# Fitting an antibody to a kringle domain of hepatocyte growth factor

This site on a kringle domain of human hepatocyte growth factor poses a mixed chemical problem. Aromatic side chains lie among loops rich in acidic and polar groups, so a binder must cover greasy surface without stranding charges away from water.

The target sequence: CIQGQGEGYRGTVNTIWNGIPCQRWDSQYPHEHDMTPENFKCKDLRENYCRNPDGSESPWCFTTDPNIRVGYCSQIPNC

The starting antibody Fv: VH: QVQLVQSGAEVKKPGASVKVSCKASGYTFIGNNMHWVRQAPGQGLEWMGYILIDVDKTKYNEKFKGKATMTSDTSASTAYMELSSLRSDDTAVYYCARSYLWDYILDYWGQGTTVTVSS VL: DIVMTQSPSTLSASVGDRVTITCKASQSIYKDLAWYQQKPGKAPKLLISDASNLQSGVPSRFSGSGSGTEFTLTISSLQPDDFATYFCQQTRRTPITFGQGTKLEIK

In silico complex, binder last:
């Protein structure tokens, strides 16, 4: 579950709100980015799990749909 | 209000260097990226690179590697770009612009700093 | 590098006209495109992100469309404030690249 904006969320939800699977944080396909585990070592950017490494409104991820760069994982319940 | 305020215009001779500042306010400075974009007189826009402020890492357009050095001072919410070994074709307006960490969309821009290099 | 090509380079139009500016990418950028407006002596201003998402505060007469390699910016009813230079930008990958610009002039 999420407390606050979910900066501390470390669960394993790996889809955005509409069910599209998340891209892995260590992958550059389909979306190139710099939010990698190597660059942000203290943010637990493991696998393709939803995370809030930047203080956004909720956990999010890059998506596996090349037409949708990011999506919120708003289906994760509040605590 | 998100605001990016850049340092004033500079006139330099060839071979000199210049350091342009960009002071940010109205948002969390370290939670965003800062980009630098140049516009030569009468020309279009050219991306120079950005700094990932949170982790103090830079990514340069290959054209500007060795020419530009991008840094930041988080305690002052200020980004800097230094240009070295100035030549006349470095004459341009230099903009700072921010993006979120996850995209390359430049949603707020500084007012621009005119750098003129003349012999 | 992804080359962005705008057409036309200059466009003359009258208040009330519907105008369309085209931006073409050298390879697919899906929907990773932004549009900017720049007036003389001013910084660019973001109008549209993700090909079609209107930035807050931008008048609804502006719209964007397209995906893949071809994109359009449309102004449905041109106003005096809209005479400016317009740039597209691909937001897909670094190095970030812009179109060469389209100058929209009154005539």
């Amino acid at each position: 579950c999420i407390q606050g904006q979910g900066e501390g969320y470390r669960g394993t939800v790996n889809t955005i709100w509409n069910g599209i699977p998340c891209q892995r944080w260590d992958s550059q396909y389909p979306h190139e980015h710099d939010m990698t585990p190597e660059n942000f070592k203290c943010k637990d950017l493991r696998e393709n799990y939803c995370r809030n490494p930047d203080g956004s409104e909720s956990p999010w991820c890059f998506t596996t749909d090349p037409n949708i760069r990011v999506g919120y994982c708003s289906q994760i319940p509040n605590c | 209000q998100v605001q990016l305020v850049q340092s004033g215009a500079e006139v330099k001779k060839p071979g000199a260097s210049v350091k342009v500042s960009c002071k940010a306010s109205g948002y969390t400075f370290i939670g965003n990226n800062m980009h630098w974009v140049r516009q030569a007189p009468g020309q279009g826009l050219e991306w120079m690179g950005y700094i990932l402020i949170d982790v103090d890492k830079t990514k340069y357009n290959e054209k500007f590697k060795g020419k530009a050095t991008m840094t930041s001072d988080t305690s002052a919410s200020t980004a800097y770009m230094e240009l070295s070994s100035l030549r006349s074709d470095d004459t341009a307006v230099y903009y700072c612009a921010r993006s979120y960490l996850w995209d390359y969309i430049l949603d707020y821009w500084g007012q621009g700093t005119t750098v003129t290099v003349s012999s | 590098d992804i080359v962005m090509t705008q057409s036309p380079s200059t466009l003359s139009a009258s208040v009330g006209d519907r105008v369309t500016i085209t931006c073409k990418a050298s390879q697919s950028i899906y929907k990773d495109l932004a549009w900017y407006q720049q007036k003389p002596g001013k910084a660019p201003k973001l109008l549209i992100s993700d090909a079609s998402n209107l930035q807050s505060g931008v008048p609804s007469r502006f719209s964007g469309s397209g995906s893949g390699t071809e994109f359009t910016l449309t102004i449905s009813s041109l106003q005096p404030d809209d005479f400016a230079t317009y740039f597209c930008q691909q937001t897909r990958r670094t190095p970030i690249t812009f179109g060469q610009g389209t100058k929209l002039e009154i005539k």

Every structure and binding outcome here is computed, and none is measured. Binder residues carry H: for the heavy chain or L: for the light, while target residues have no prefix. Numbering is sequential along each chain, and the parent is the best design so far.

## Step 1

The sequence containing H:aspartate 103 to glutamine, H:tyrosine 104 to aspartate and L:arginine 93 to lysine is predicted to bind about as tightly as the parent. L:Lys93 keeps the salt bridge to Glu32, suggesting that either positive side chain serves. H:Gln103 settles against Arg69, but H:Asp104 gives up the tyrosine's hydrogen bond to Asp34. Gains and losses may cancel, and the parent stays.

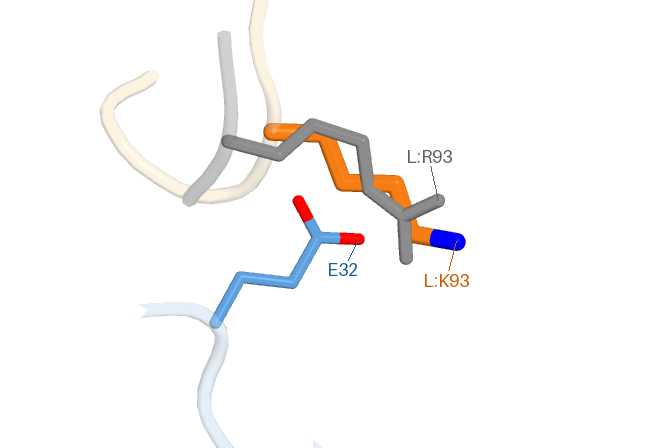
L:arginine 93 to lysine beside Glu32, with the old side chain gray, the new one orange and the target blue. Dashes in these pictures mark polar contacts in a single prediction; the text goes by what most predictions agree on, which may be fewer bonds.

## Step 2

With H:isoleucine 53 to proline, H:aspartate 103 to serine and L:lysine 31 to arginine in place, the binder roughly matches the parent in predicted affinity. L:Arg31 rests on Asn67, which lysine only grazes, while neither heavy-chain position changes its contacts. Elsewhere, H:Trp102 gains a hydrogen bond to Asp54 and H:Lys59 loses its salt bridge to Asp34. Nothing is kept.

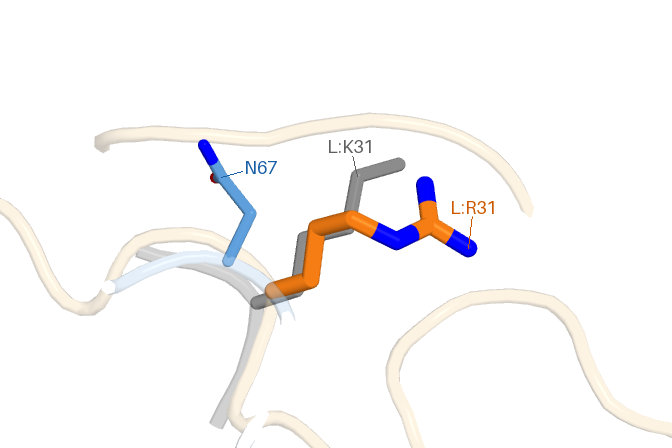
L:lysine 31 to arginine beside Asn67.

## Step 3

This step tries H:isoleucine 53 to proline, H:leucine 101 to isoleucine and H:tryptophan 102 to tyrosine; modelled binding rises. In CDR-H3, H:Ile101 adds Phe40 to leucine's contacts with Met35 and Asp54. H:Tyr102 lets go of Asp54 and Ser56 but still covers Trp60, Phe62 and Val70 and keeps the backbone hydrogen bond to Arg69. H:Pro53 makes no lasting contact.

The altered branching and smaller ring may fit this hydrophobic patch better, though no single substitution can take the credit. All three carry forward.

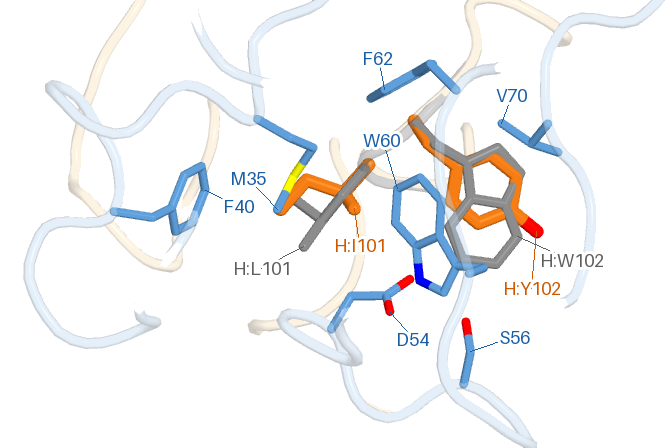
H:tryptophan 102 to tyrosine and H:leucine 101 to isoleucine near Met35, Phe40, Trp60, Phe62 and Val70.

## Step 4

The mutant carrying H:valine 55 to proline, H:tyrosine 100 to arginine, H:isoleucine 101 to leucine and L:arginine 93 to serine should bind far less avidly than the parent, by prediction. It cannot be placed reliably on the target, so its contacts are unknown. Serine cannot replace the salt bridge to Glu32, and proline might distort CDR-H2 near Phe40, but the cause remains open. The parent stays.

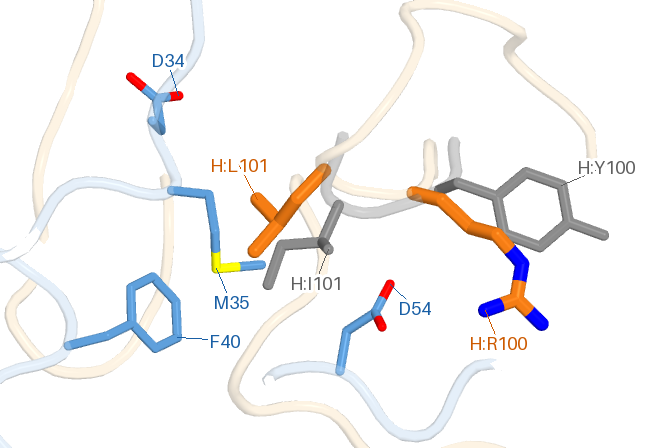
H:isoleucine 101 to leucine and H:tyrosine 100 to arginine, with Asp34, Met35, Phe40 and Asp54.

## Step 5

Introduced into CDR-L3, L:threonine 94 to tyrosine lowers predicted affinity. Threonine hydrogen-bonds to Glu32 through both backbone and side chain, whereas tyrosine only brushes Glu32 and Asp34. H:Tyr102 also slips off Val70, although H:Lys59 and H:Tyr104 gain bonds to Asp34. A bulky ring that forms no polar bond of its own seems ill suited to this acidic loop, and it is dropped.

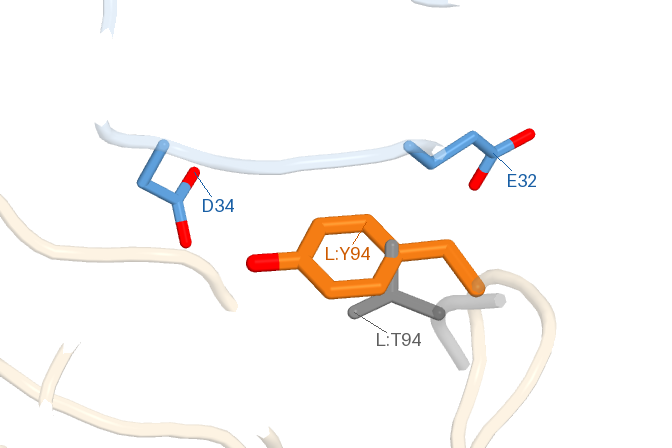
L:threonine 94 to tyrosine beside Glu32 and Asp34.

## Step 6

The sequence containing H:glycine 31 to arginine, H:leucine 52 to isoleucine and H:aspartate 54 to alanine is predicted to bind more tightly. H:Arg31 reaches from CDR-H1 to Gly55, a contact glycine lacks. H:Ile52 stays against Asp34, while H:Ala54 largely withdraws from Phe40. Adding a positive charge and removing a negative one may suit this acidic site, although the effects are not separated. All three join the parent.

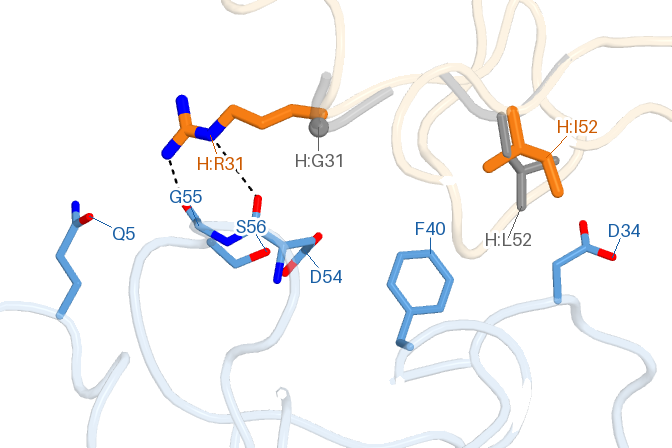
H:leucine 52 to isoleucine and H:glycine 31 to arginine near Asp34, Phe40 and Gly55.

## Step 7

With H:valine 55 to isoleucine in place, the binder is computed to perform much like the parent. The extra carbon extends this CDR-H2 contact from Phe40 to Asn39. Across the interface, Glu32 trades its hydrogen bonds with L:Thr94 for a salt bridge with L:Arg93. The broader packing brings no evident net benefit, so valine remains.

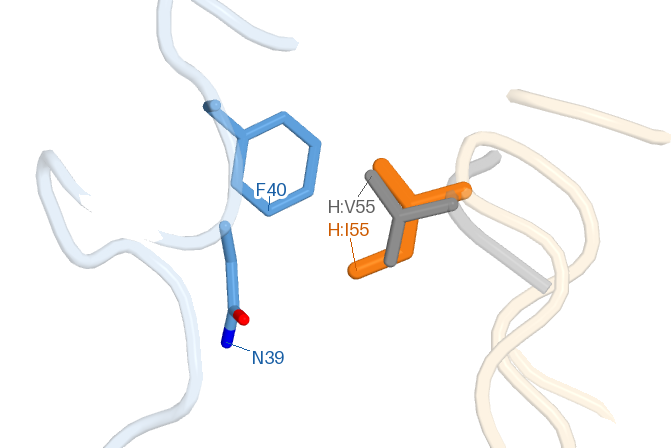
H:valine 55 to isoleucine beside Asn39 and Phe40.

## Step 8

This step tries H:valine 55 to isoleucine, H:lysine 59 to asparagine, H:aspartate 103 to methionine and L:tyrosine 30 to methionine; modelled binding drops sharply. L:Met30 keeps the tyrosine's contact with Pro66 but loses Asn67. H:Met103 only skims Arg69 and Val70, and H:Asn59, like the parent's lysine, has no stable partner. Since H:Ile55 is harmless alone, suspicion falls on the other three, though the contacts hardly explain so large a loss. The set is discarded.

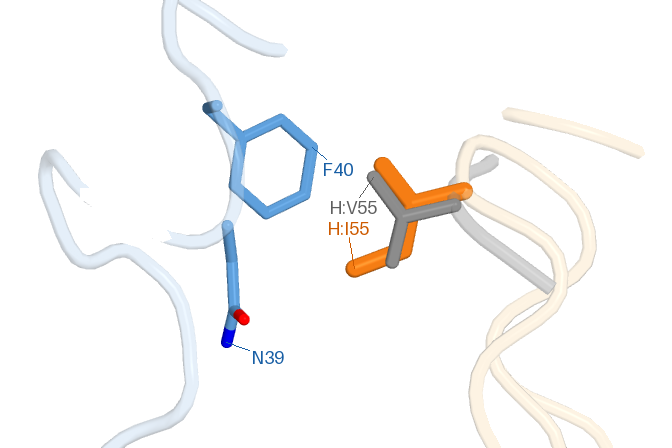
H:valine 55 to isoleucine, with Asn39 and Phe40.

## Step 9

Introduced alone, L:threonine 94 to arginine leaves predicted affinity about the same. Arginine retains the backbone hydrogen bond to Glu32 and exchanges the side-chain one for a salt bridge to Asp34. Unlike tyrosine, it replaces the polar bond it removes, which may be why it is tolerated. The parent stays.

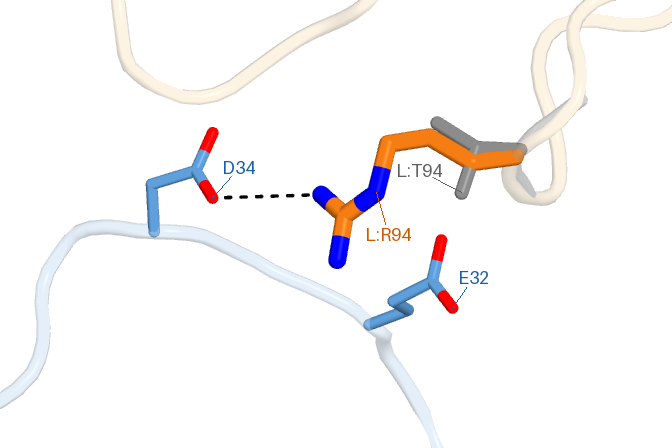
L:threonine 94 to arginine beside Glu32 and Asp34.

## Step 10

The mutant carrying H:arginine 31 to tyrosine, L:aspartate 32 to phenylalanine and L:arginine 92 to tyrosine is expected to bind less avidly than the parent. H:Tyr31 covers Asp54 as well as Gly55, and L:Phe32 newly meets His31 and Arg69. However, L:Tyr92 loses arginine's hydrogen bond to the Pro30 backbone, and H:Tyr102 loses its bond to Arg69, with L:Arg93 and L:Thr91 taking over those partners. The added aromatic packing apparently does not repay this rearrangement, and nothing is kept.

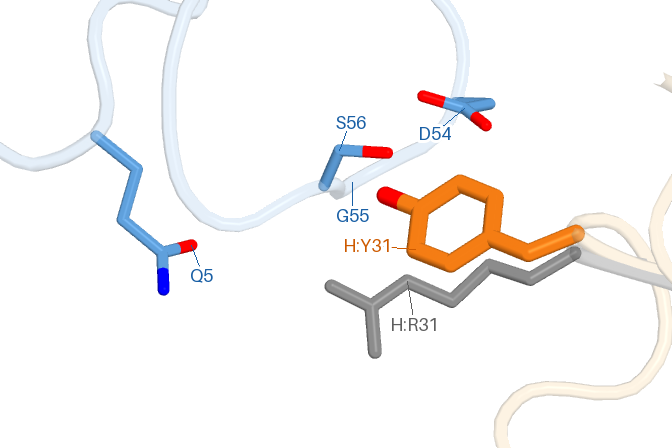
H:arginine 31 to tyrosine near Gln5, Asp54, Gly55 and Ser56.

## Step 11

The sequence containing H:methionine 34 to isoleucine, H:valine 55 to isoleucine and L:threonine 94 to arginine binds with essentially unchanged predicted tightness. H:Ile55 again adds Asn39, and L:Arg94 again pairs with Asp34. H:Ile34, like methionine, stays clear of the target, while H:Arg31 leaves Gly55, possibly offsetting any gain. The parent stays.

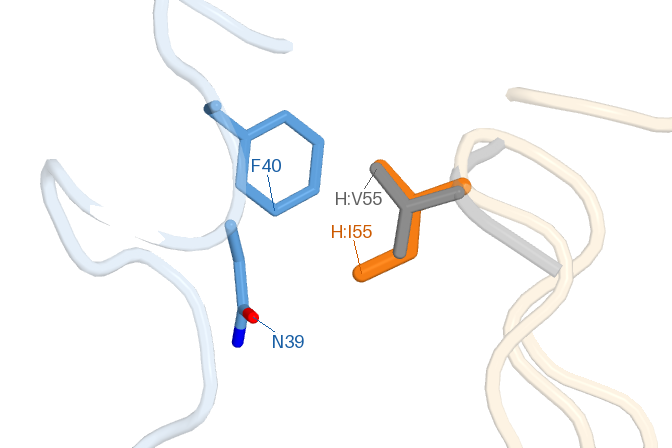
H:valine 55 to isoleucine near Asn39 and Phe40.

## Step 12

With H:valine 55 to isoleucine, H:lysine 57 to leucine, L:lysine 31 to arginine and L:threonine 94 to arginine in place, the binder slightly outperforms the parent in predicted affinity. H:Leu57 surrenders a hydrogen bond to Asn39, which H:Ile55 now leans against, and L:Arg31 only grazes Asn67. Threonine's bonds to Glu32 disappear, but L:Arg93 pairs with Glu32 and L:Arg94 with Asp34. These neighbouring salt bridges may supply the small gain. All four substitutions carry forward.

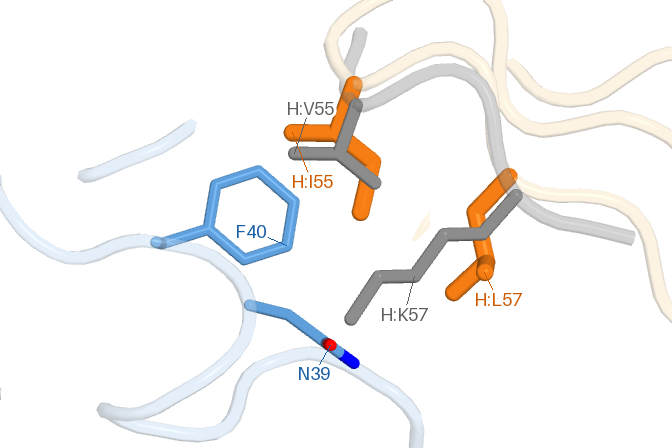
H:valine 55 to isoleucine and H:lysine 57 to leucine beside Asn39 and Phe40.

## Step 13

This step tries H:tyrosine 100 to lysine; modelled binding rises slightly. Neither side chain at this CDR-H3 position steadily touches the target, so contacts offer no explanation. Distant attraction to the acidic site is possible, although arginine here belongs to the much weaker combination of step 4. Lysine is kept.

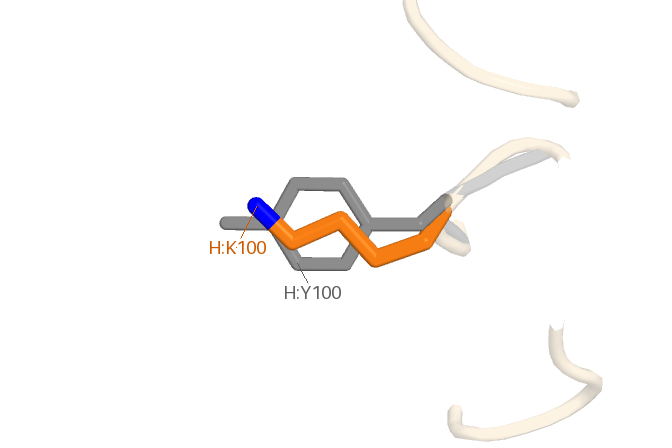
H:tyrosine 100 to lysine, with no target residue close enough to draw.

## Step 14

The H:methionine 34 to isoleucine mutant is expected to bind more avidly than the parent. Neither residue engages the target, and no contacts change. A branched side chain might brace CDR-H1 from within, but any such benefit seems to depend on context, since step 11 includes this substitution without a gain. It joins the parent.

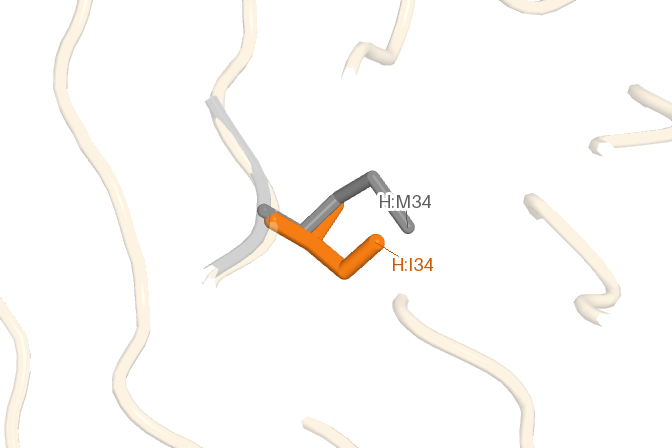
H:methionine 34 to isoleucine, with no target residue near enough to show.

## Step 15

Introduced together, H:arginine 31 to serine, H:tyrosine 102 to alanine and H:tyrosine 104 to glutamine compromise predicted affinity. H:Ala102 still meets Trp60 and Phe62 and keeps its backbone bond to Arg69, but loses Asp54 and Val70. H:Ser31 loses Gly55, and H:Gln104 makes only a glancing contact, as does the tyrosine it replaces. Thinner packing is a plausible cause, and the parent stays.

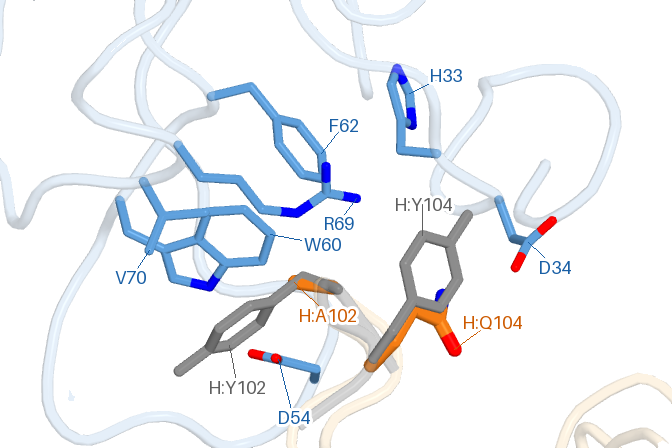
H:tyrosine 102 to alanine and H:tyrosine 104 to glutamine near Asp34, Asp54, Trp60, Phe62, Arg69 and Val70.

## What this target wants

The best design comes from step 14 and is predicted to bind far better than the start, with a confidently modelled interface.

Its sequence: VH: QVQLVQSGAEVKKPGASVKVSCKASGYTFIRNNIHWVRQAPGQGLEWMGYIIPAIDLTKYNEKFKGKATMTSDTSASTAYMELSSLRSDDTAVYYCARSKIYDYILDYWGQGTTVTVSS VL: DIVMTQSPSTLSASVGDRVTITCKASQSIYRDLAWYQQKPGKAPKLLISDASNLQSGVPSRFSGSGSGTEFTLTISSLQPDDFATYFCQQTRRRPITFGQGTKLEIK

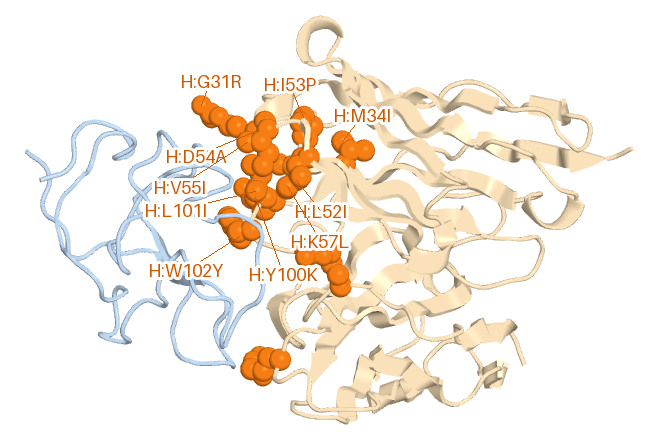
The final complex, with the target pale blue, the binder pale orange and side chains that differ from the start as orange spheres.

The predictions favor a hydrophobic centre. Aromatic H:Tyr102 covers Trp60, Phe62 and Val70 while its backbone holds Arg69. Branched aliphatic side chains flank it, with H:Ile101 on Met35 and Phe40, and H:Ile55 on Asn39 and Phe40.

Around that centre, they favor positive charges and hydrogen-bond donors: L:Arg93 for Glu32, L:Arg94 and H:Tyr50 for Asp34, and L:Arg92 for the backbones of Pro30 and Pro66. H:Ile52 on Asp34, H:Arg31 on Gly55 and L:Tyr30 on Pro66 and Asn67 complete the rim. The only gains traced to single substitutions, H:Lys100 and H:Ile34, lie outside the contact surface.

The predictions disfavor tyrosine in place of L:Thr94. With less certainty, because these changes come in groups, they also discourage removing the rings of H:Tyr102 or L:Tyr30, neutralizing L:Arg92 or L:Arg93, and placing proline at H:55.